# Fitting a helical minibinder to a bacterial PIN domain

The site on this bacterial PIN domain-containing protein posed a problem of mixed chemistry. A small hydrophobic patch lay among acidic and basic side chains, so a binder had to cover nonpolar surface while accommodating charges of both signs.

Target sequence: MHTLDASSILHAWDNYPFTQFPGLWDWLAGQIQAQRLSIPTVALEEVGHKSPDCATWLKSQNIRRLPMGNAVLQAAKQIKDEVGIQNDKYHPKGVDENDILIIASAQYHGTTLVTDEKRQFGKQNEPTKRKIPAVCDLPGVQVAHLNFLDYLRQSQQVF

Starting binder, 63 residues: MKKKLKFSEEQKKKLKKLLKEYEFYSKYKGKDPDIKEDGLYNVYIKFRLLIIEVEEEQEKEEN

Predicted starting complex, target first:
Amino acid sequence: MHTLDASSILHAWDNYPFTQFPGLWDWLAGQIQAQRLSIPTVALEEVGHKSPDCATWLKSQNIRRLPMGNAVLQAAKQIKDEVGIQNDKYHPKGVDENDILIIASAQYHGTTLVTDEKRQFGKQNEPTKRKIPAVCDLPGVQVAHLNFLDYLRQSQQVF
Amino acid sequence: MKKKLKFSEEQKKKLKKLLKEYEFYSKYKGKDPDIKEDGLYNVYIKFRLLIIEVEEEQEKEEN
């Protein structure tokens, strides 16, 4: 089970044009229709603002939208605390509120997050500068994640 | 009854921001009606998150 963020599907849409990679998008449609690939509504809304045609395609495939129940929202608050975000003081180079909700959704539903946000291999001197992959790796978060290309590699599909 | 919720000044700013986002989406007249529906839903979940944060932070201060 995998969950998309906006960065991953927008990366795919921009780098693997729909009309030039029909096998890729047919395979993704199959994953969506089998409910193996889902998206939180905050991420889908973000896609809609940046690439309306991408969002329209995702909706046309009836992509599963992860529910944002109280347990997910409680997880989001705990992740914000783990990152050190207080009083909505998000670092401009780190995760924002949508990112926290996306990570919390993947955590609660036990899905692997597909994200193309930048990985950070060094020590972060400001904890709120962490992007999605680094937040996922925090001990109190522990969300499995990979980027879109590695998601495709894992499938071992030929397109 | 239950204790009244007390919003910090920062939390009041967040509430006002969410109300502005609600107004934007409630009046949304763009071509894609799903943007309005998704936007209003996302404002709703962010409001619910704010309430959880207010309740939890208030409980910490009372301990």
């Amino acid at each position: 089970m995998h969950t998309l963020d906006a960065s991953s599907i927008l990366h795919a849409w921009d780098n693997y044009p729909f009309t030039q990679f029909p096998g890729l998008w047919d395979w993704l449609a199959g994953q969506i229709q089998a409910q193996r690939l889902s998206i939180p509504t905050v991420a889908l809304e973000e896609v809609g603002h940046k690439s309306p045609d991408c969002a329209t395609w995702l909706k046309s495939q009836n992509i599963r939208r992860l529910p944002m129940g109280n347990a997910v929202l409680q997880a989001a608050k705990q992740i914000k605390d783990e990152v050190g975000i207080q009083n909505d003081k998000y670092h401009p180079k780190g995760v924002d509120e949508n990112d926290i909700l996306i990570i919390a959704s993947a955590q609660y539903h036990g899905t692997t997050l597909v994200t193309d946000e930048k990985r950070q291999f060094g020590k972060q001197n400001e904890p709120t500068k962490r992007k999605i992959p680094a937040v996922c790796d925090l001990p109190g978060v522990q969300v499995a994640h990979l980027n879109f290309l590695d998601y495709l590699r894992q499938s071992q599909q030929v397109f | 009854m239950k204790k009244k919720l007390k919003f910090s000044e920062e939390q009041k700013k967040k509430l006002k921001k969410l109300l502005k986002e609600y107004e934007f989406y409630s009046k949304y007249k763009g071509k894609d009606p799903d943007i309005k529906e998704d936007g209003l839903y996302n404002v709703y979940i962010k409001f619910r998150l704010l309430i959880i944060e207010v309740e939890e932070e208030q409980e910490k201060e009372e301990n």

The binder's second helix made most of the contacts, running across target Met68, Leu73 and Leu101, while its first helix reached polar residues alongside. All structures and binding effects described here were computed, and none was measured. Mutations always refer to the binder.

## Trial 1: K14I, N42A, L49F

In the first helix, Lys14 formed salt bridges with target Asp88 and Glu97. In the second, Asn42 hydrogen-bonded to target Glu45 and the Val42 backbone, and Leu49 rested against target Glu97. The variant was flagged as probably far looser than the starting design, which remained the running best. It had no reliable pose, so the loss could not be traced to any one mutation.

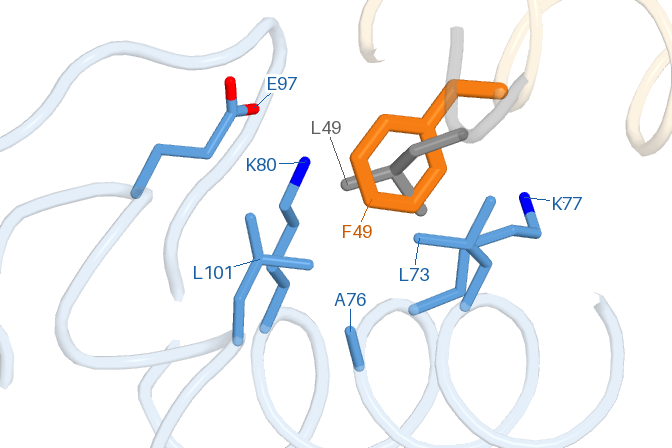
L49F near target Leu73, Glu97 and Leu101, with the old side chain gray, the new one orange and target residues blue. Here and below, any dashes link polar atoms that lie close in one sampled model; some don't hold up in repeat predictions, and the text doesn't count them.

## Trial 2: I52K, E56D

Further along the second helix, Ile52 lay against target Leu73, and Glu56 sat near the like charge of target Asp81. In the modelled complex, the variant bound far less favorably than the running best. Its placement was uncertain, but putting a charge against a leucine was a plausible cost.

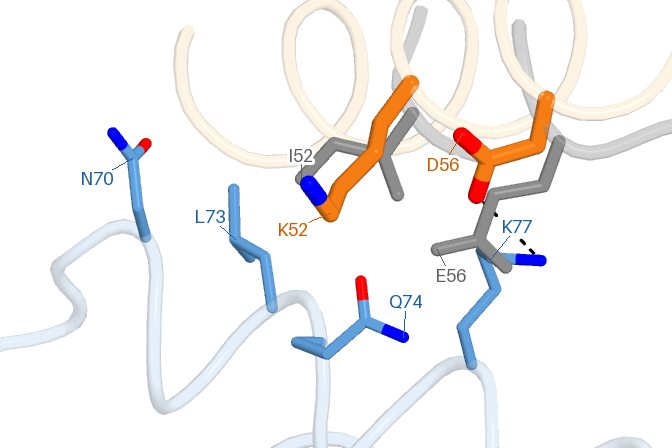
I52K and E56D with target Asn70, Leu73, Gln74 and Lys77.

## Trial 3: D32W, R48L, E56D

Binder loop residue Asp32 grazed target Thr56 and Lys59. Arg48 hydrogen-bonded to target Asn70 and the Met68 backbone and leaned on Leu73, while binder Glu56 lay near target Asp81. The mutations made predicted binding about the same and were not kept. Trp32 met target Pro52, Leu48 retained target Leu73, and Asp56 paired with target Lys77. The new contacts may have offset the lost hydrogen bonds.

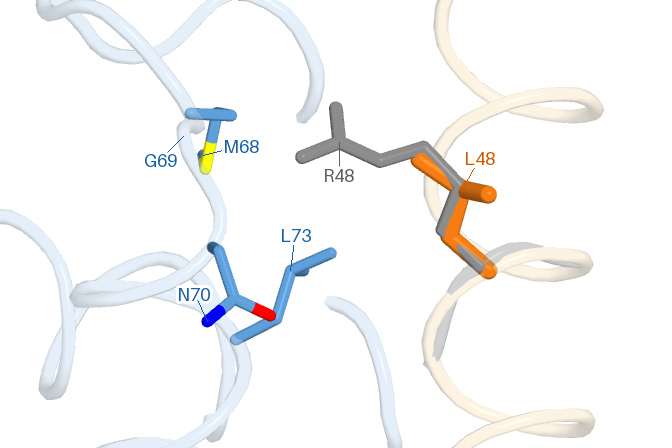
R48L beside target Met68, Asn70 and Leu73.

## Trial 4: L49G, I52S, K60R

Binder Leu49 and Ile52 touched target Glu97 and Leu73, respectively, and Lys60 sat near target Lys77. This combination came out as probably far looser than the running best. No dependable pose emerged. Glycine and serine likely stripped nonpolar surface from the binding face, and glycine may also have destabilized the helix.

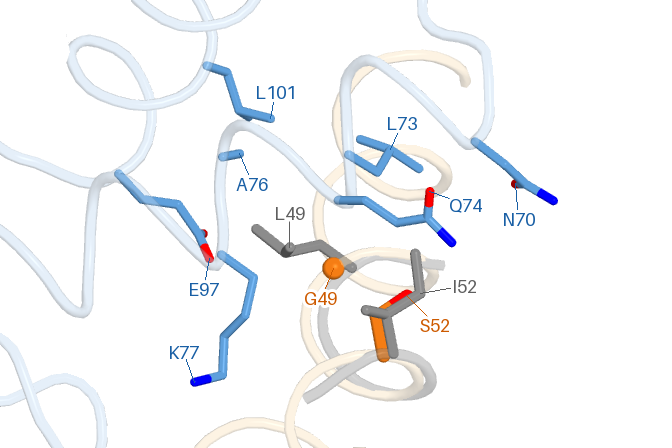
L49G and I52S laid onto the earlier pose, with target Leu73, Glu97 and Leu101.

## Trial 5: R48A, E53D

Arg48 engaged target Met68, Asn70 and Leu73, while Glu53 lay along target Lys77 and paired with Lys80. The modelled variant bound less favorably than the running best. Asp53 formed salt bridges with both lysines, but Ala48 lost the hydrogen bonds and scarcely reached target Leu73. Since the Leu48 variant had held level, lost bulk at position 48 seemed a likely cause, though neither trial isolated it.

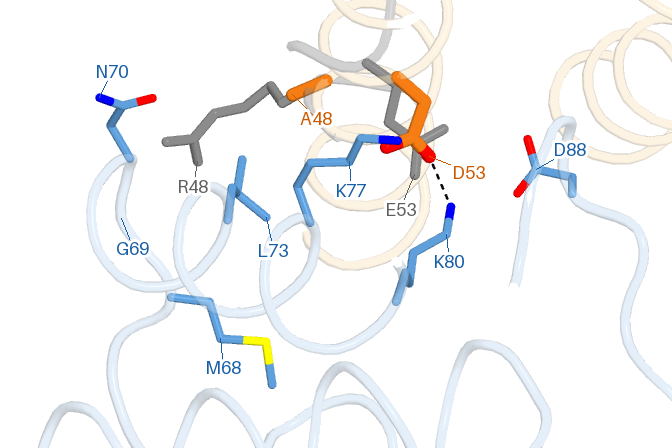
R48A and E53D with target Met68, Asn70, Leu73, Lys77 and Lys80.

## Trial 6: E53F, E57Y

Glu53 paired with target Lys80, whereas Glu57, one turn along the binder helix, had no steady partner. The mutations made predicted binding much weaker. Phe53 lay against target Lys77 and Lys80, and Tyr57 reached target Asn87. Aromatic contact apparently did not repay the loss of negative charge beside those lysines.

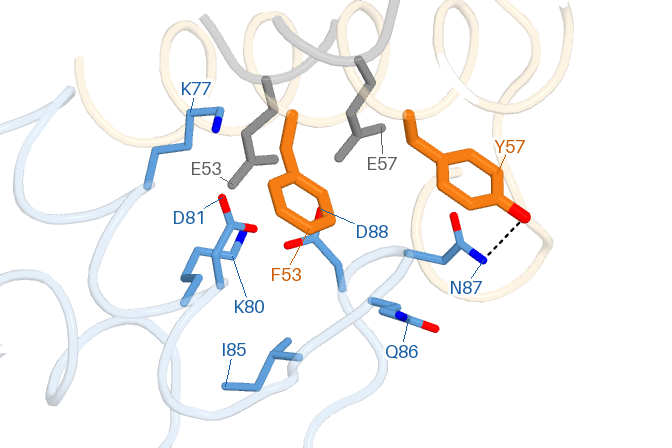
E53F and E57Y near target Lys77, Lys80 and Asn87.

## Trial 7: K14Y, N42S

Lys14 bridged target Asp88 and Glu97, and Asn42 hydrogen-bonded to target Val42 and Glu45. The pair was flagged as probably far looser than the running best. Both sets of polar interactions could have suffered, but without a trustworthy pose the contacts gave no explanation.

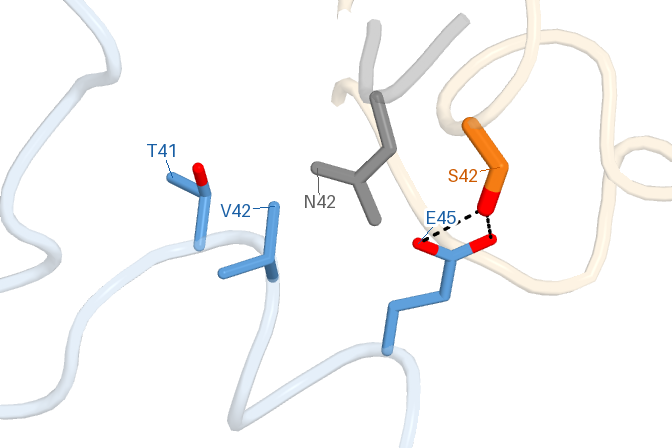
N42S beside target Thr41, Val42 and Glu45.

## Trial 8: K14Q, E53R

Both old residues made salt bridges, Lys14 with target Asp88 and Glu97, and Glu53 with target Lys80. In the calculations, the variant bound far less favorably than the running best. It could not be placed with confidence. Arginine at position 53 would have faced two target lysines, making repulsion a reasonable suspect.

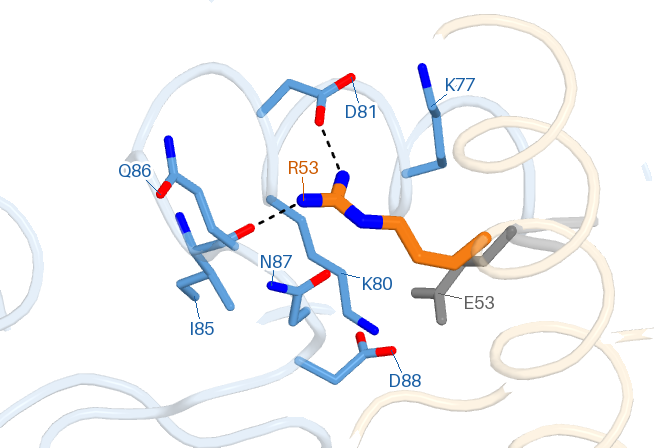
E53R with target Lys77, Lys80, Asp81 and Asp88.

## Trial 9: Y41E, L49F

Binder Tyr41 rested on target Thr41, and Leu49 on target Glu97 alone. The mutations made predicted binding stronger, and this became the running best. Glu41 kept the threonine contact, while Phe49 reached target Leu73, Ala76, Lys77, Glu97 and Leu101. The ring probably filled a hollow that leucine had left partly empty, although Y41E may have contributed. In hindsight, L49F alone was unlikely to explain trial 1.

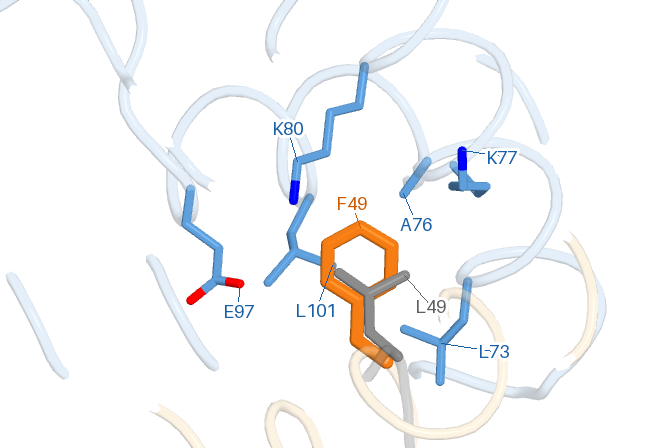
L49F among target Leu73, Ala76, Lys77, Glu97 and Leu101.

## Trial 10: D34Q, E41T

Early in the second helix, Asp34 paired with target Lys59, and the new Glu41 touched target Thr41. The variant was judged probably far looser than the running best. It gave no reliable pose. Removing two acids near target Lys59 and Arg65 may have weakened the attraction at this end.

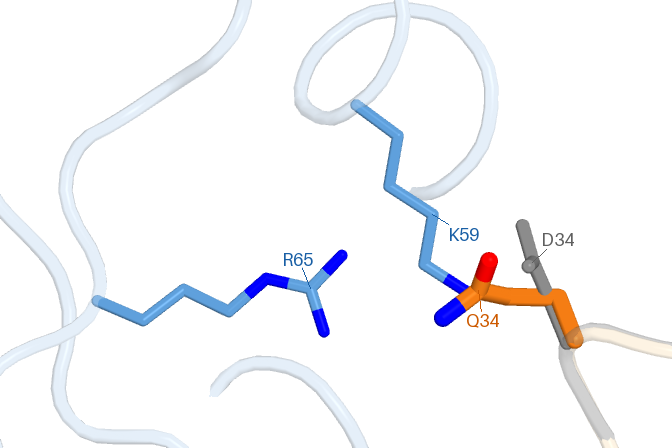
D34Q laid onto the earlier pose, with target Lys59 and Arg65.

## Trial 11: E10S, K14I

In the first helix, Glu10 only brushed target Asn87, while Lys14 bridged target Asp88 and Glu97 but also lay near Lys80. The modelled variant bound about as favorably as the running best and was not carried forward. Ser10 settled against target Asn87, and Ile14 against target Asp88. The salt bridges appeared dispensable here, perhaps because removing the lysine also relieved repulsion.

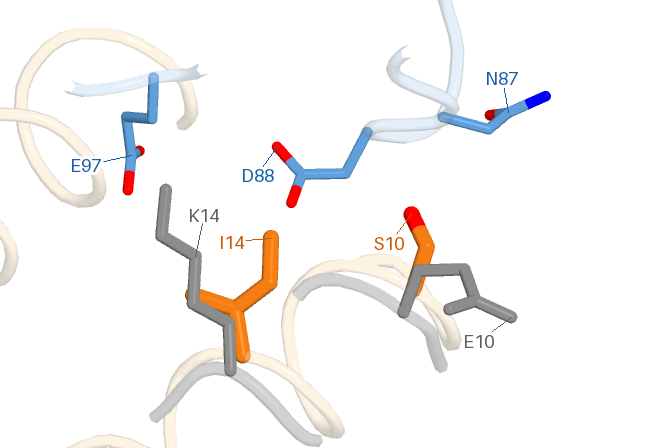
E10S and K14I with target Asn87, Asp88 and Glu97.

## Trial 12: I45T, E57Q

Ile45 covered target Thr41, Val42 and Met68, and Glu57 now paired with target Lys77. The mutations left predicted binding essentially unchanged, and the running best stood. Thr45 retained only the methionine contact, while Gln57 hydrogen-bonded to target Asn87 and binder Gln11 to target Asp88. These polar gains may have balanced the losses.

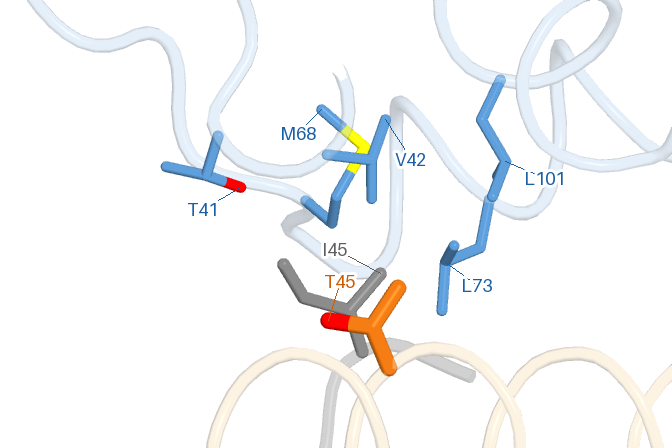
I45T near target Thr41, Val42 and Met68.

## Trial 13: D38W, E53F

Asp38 formed salt bridges with target Lys59 and Arg65, as Glu53 did with target Lys80. The variant was flagged as probably far looser than the running best. Trp38 spread over target Leu44, Glu45, Ala55 and Lys59, and Phe53 touched target Lys77 and Lys80. As in trial 6, rings seemed poor replacements for acids facing basic residues.

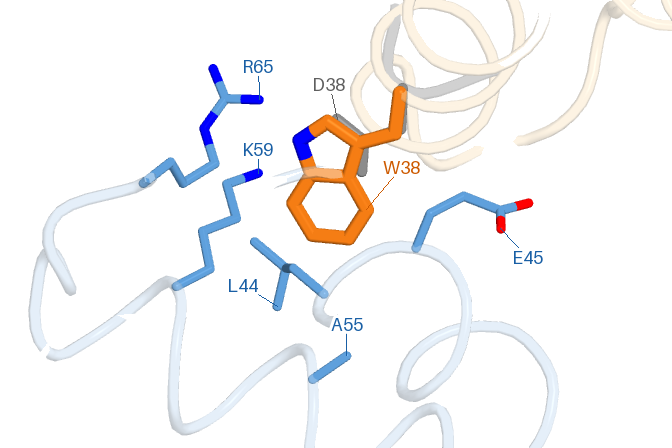
D38W with target Leu44, Glu45, Ala55, Lys59 and Arg65.

## Trial 14: D34K, E41Q, I45V

Asp34 paired with target Lys59, Glu41 touched target Thr41, and Ile45 covered target Thr41, Val42 and Met68. The variant was computed to bind far less favorably than the running best. Its pose was unresolved. A lysine facing target Lys59 was a likely liability, possibly compounded by losing a second acid and trimming position 45.

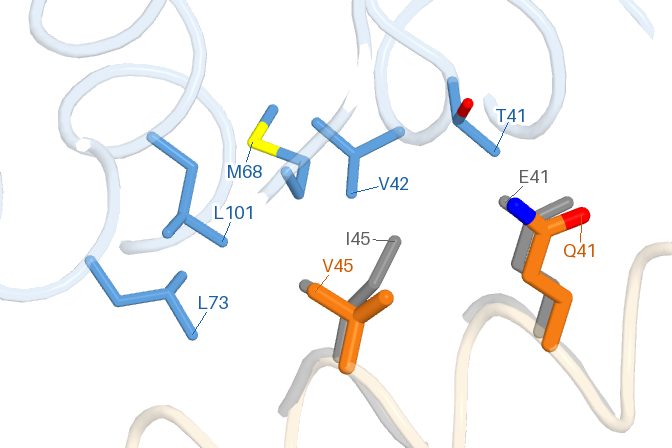
E41Q and I45V laid onto the earlier pose, with target Thr41, Val42 and Met68.

## Trial 15: F49R, E56Y, K60M

Phe49 occupied the hollow by target Leu73 and Leu101, Glu56 skimmed target Gln74, Lys77 and Gln78, and Lys60 paired with target Asp81. The mutations made predicted binding much weaker. No convincing pose remained. Burying arginine in a largely nonpolar hollow was the most obvious suspect, though the salt bridge at position 60 was also removed.

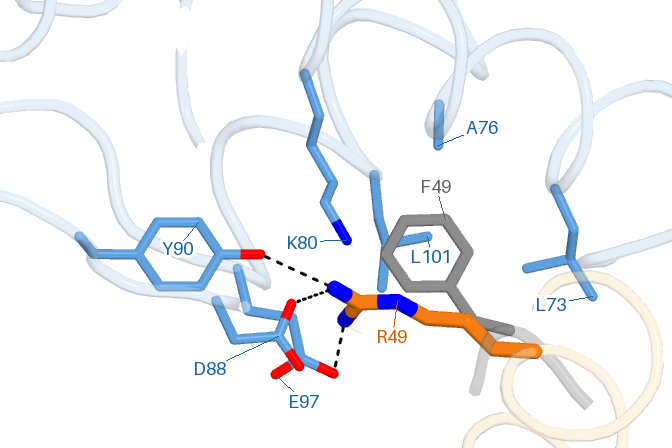
F49R among target Leu73, Ala76, Lys80, Glu97 and Leu101.

## Trial 16: E10M, I52F

Glu10 brushed target Asn87, and Ile52 sat against target Leu73 and Gln74. This pair came out as probably looser than the running best. Met10 remained marginal, while Phe52 touched target Gln74 and Lys77 but left Leu73. Binder Lys60 also lost its bridge to target Asp81. The ring may have been too bulky for the isoleucine's seat.

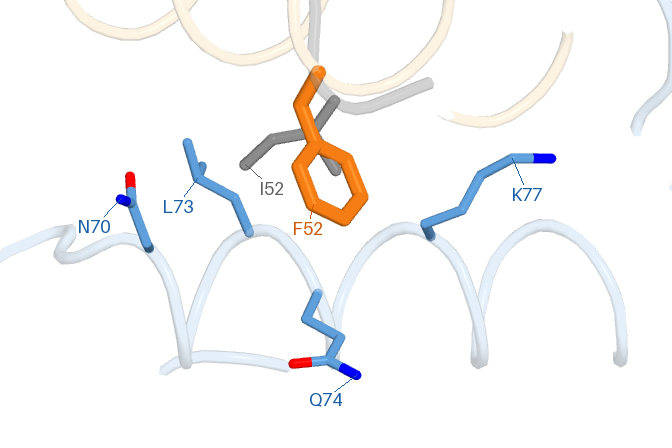
I52F beside target Leu73, Gln74 and Lys77.

## Trial 17: E10S, E21K, D34S

Glu10 grazed target Asn87, Glu21 in the same helix had no steady target contact, and Asp34 paired with target Lys59. In the modelled complex, the variant bound more favorably than the running best and replaced it. Ser10 met target Asn87, Ser34 hydrogen-bonded to target Lys59, and Lys21 still had no partner. Binder Asn42 also gained a hydrogen bond to target Glu45. Position 34 evidently did not require a charge, but the contacts did not single out the source of the gain.

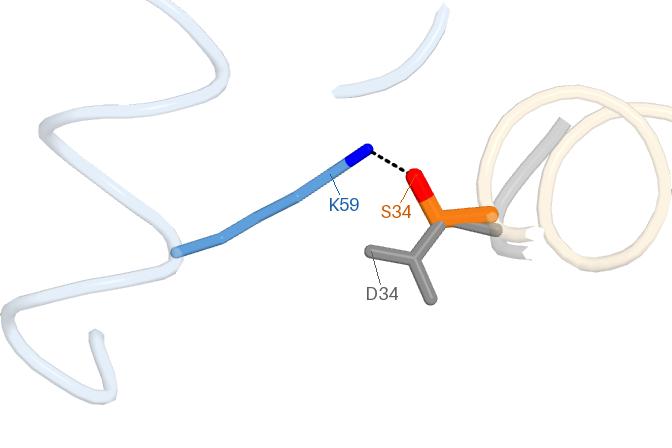
D34S beside target Lys59.

## Trial 18: N42V, E57D

Asn42 hydrogen-bonded to target Glu45, and Glu57 paired with target Lys77 while lying near Asp81. The mutations made predicted binding stronger, and both were kept. Binder Val42 nestled against target Val42 and Glu45, and Asp57 held its salt bridge without crowding target Asp81. Better nonpolar contact, reduced repulsion or both could have accounted for the improvement.

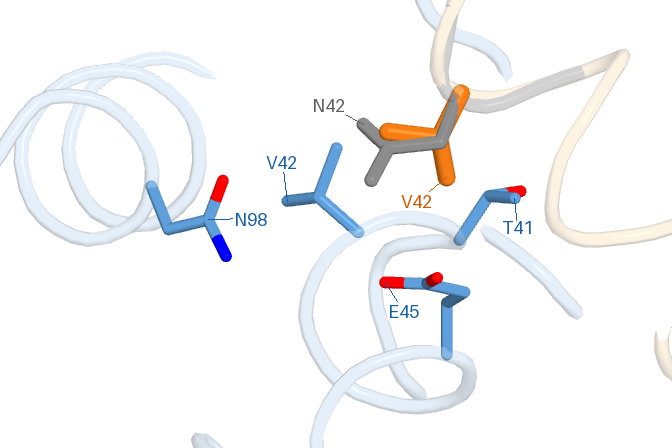
N42V with target Thr41, Val42, Glu45 and Asn98.

## The final design and the target's preferences

The best design overall came from trial 18. It carried E10S, E21K, D34S, Y41E, N42V, L49F and E57D, and was predicted to bind far better than the start, with a confidently modelled interface.

Final sequence: MKKKLKFSESQKKKLKKLLKKYEFYSKYKGKDPSIKEDGLEVVYIKFRFLIIEVEEDQEKEEN

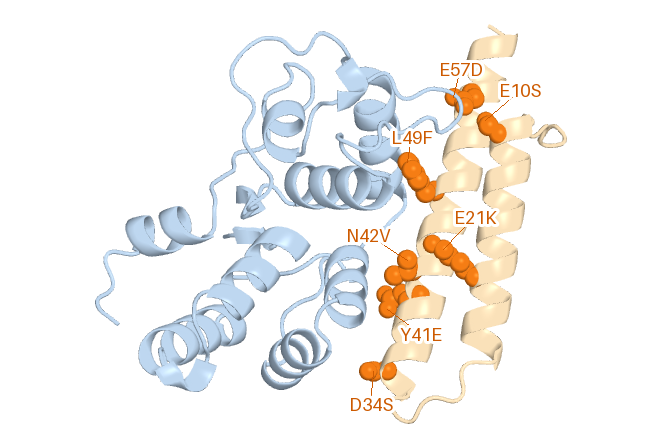
The final complex, with the target pale blue, the binder pale orange and side chains that differ from the start as orange spheres.

The predictions favored a nonpolar stripe along the binder's second helix: valine at 42, isoleucine at 45 and 52, and phenylalanine at 49 in the hollow by target Leu73, Ala76 and Leu101. Threonine was tolerated at 45 in one combination. Position 48 appeared to need enough length to reach target Leu73. Binder Tyr25 and Lys46 added hydrogen bonds but were never varied.

Around that stripe, the models preferred acids facing the target's bases, with Asp38 at target Lys59 and Arg65, Glu53 at target Lys80, and Asp57 at target Lys77. Serine or aspartate suited position 34, and glutamate suited 41. Because mutations always came in groups, these assignments remained inferences. The changes to avoid, by these predictions, were positive charges or very small residues at 49 and 52, aromatic rings at 38, 52 and 53, and basic residues at 34 and 53, opposite the target's lysines.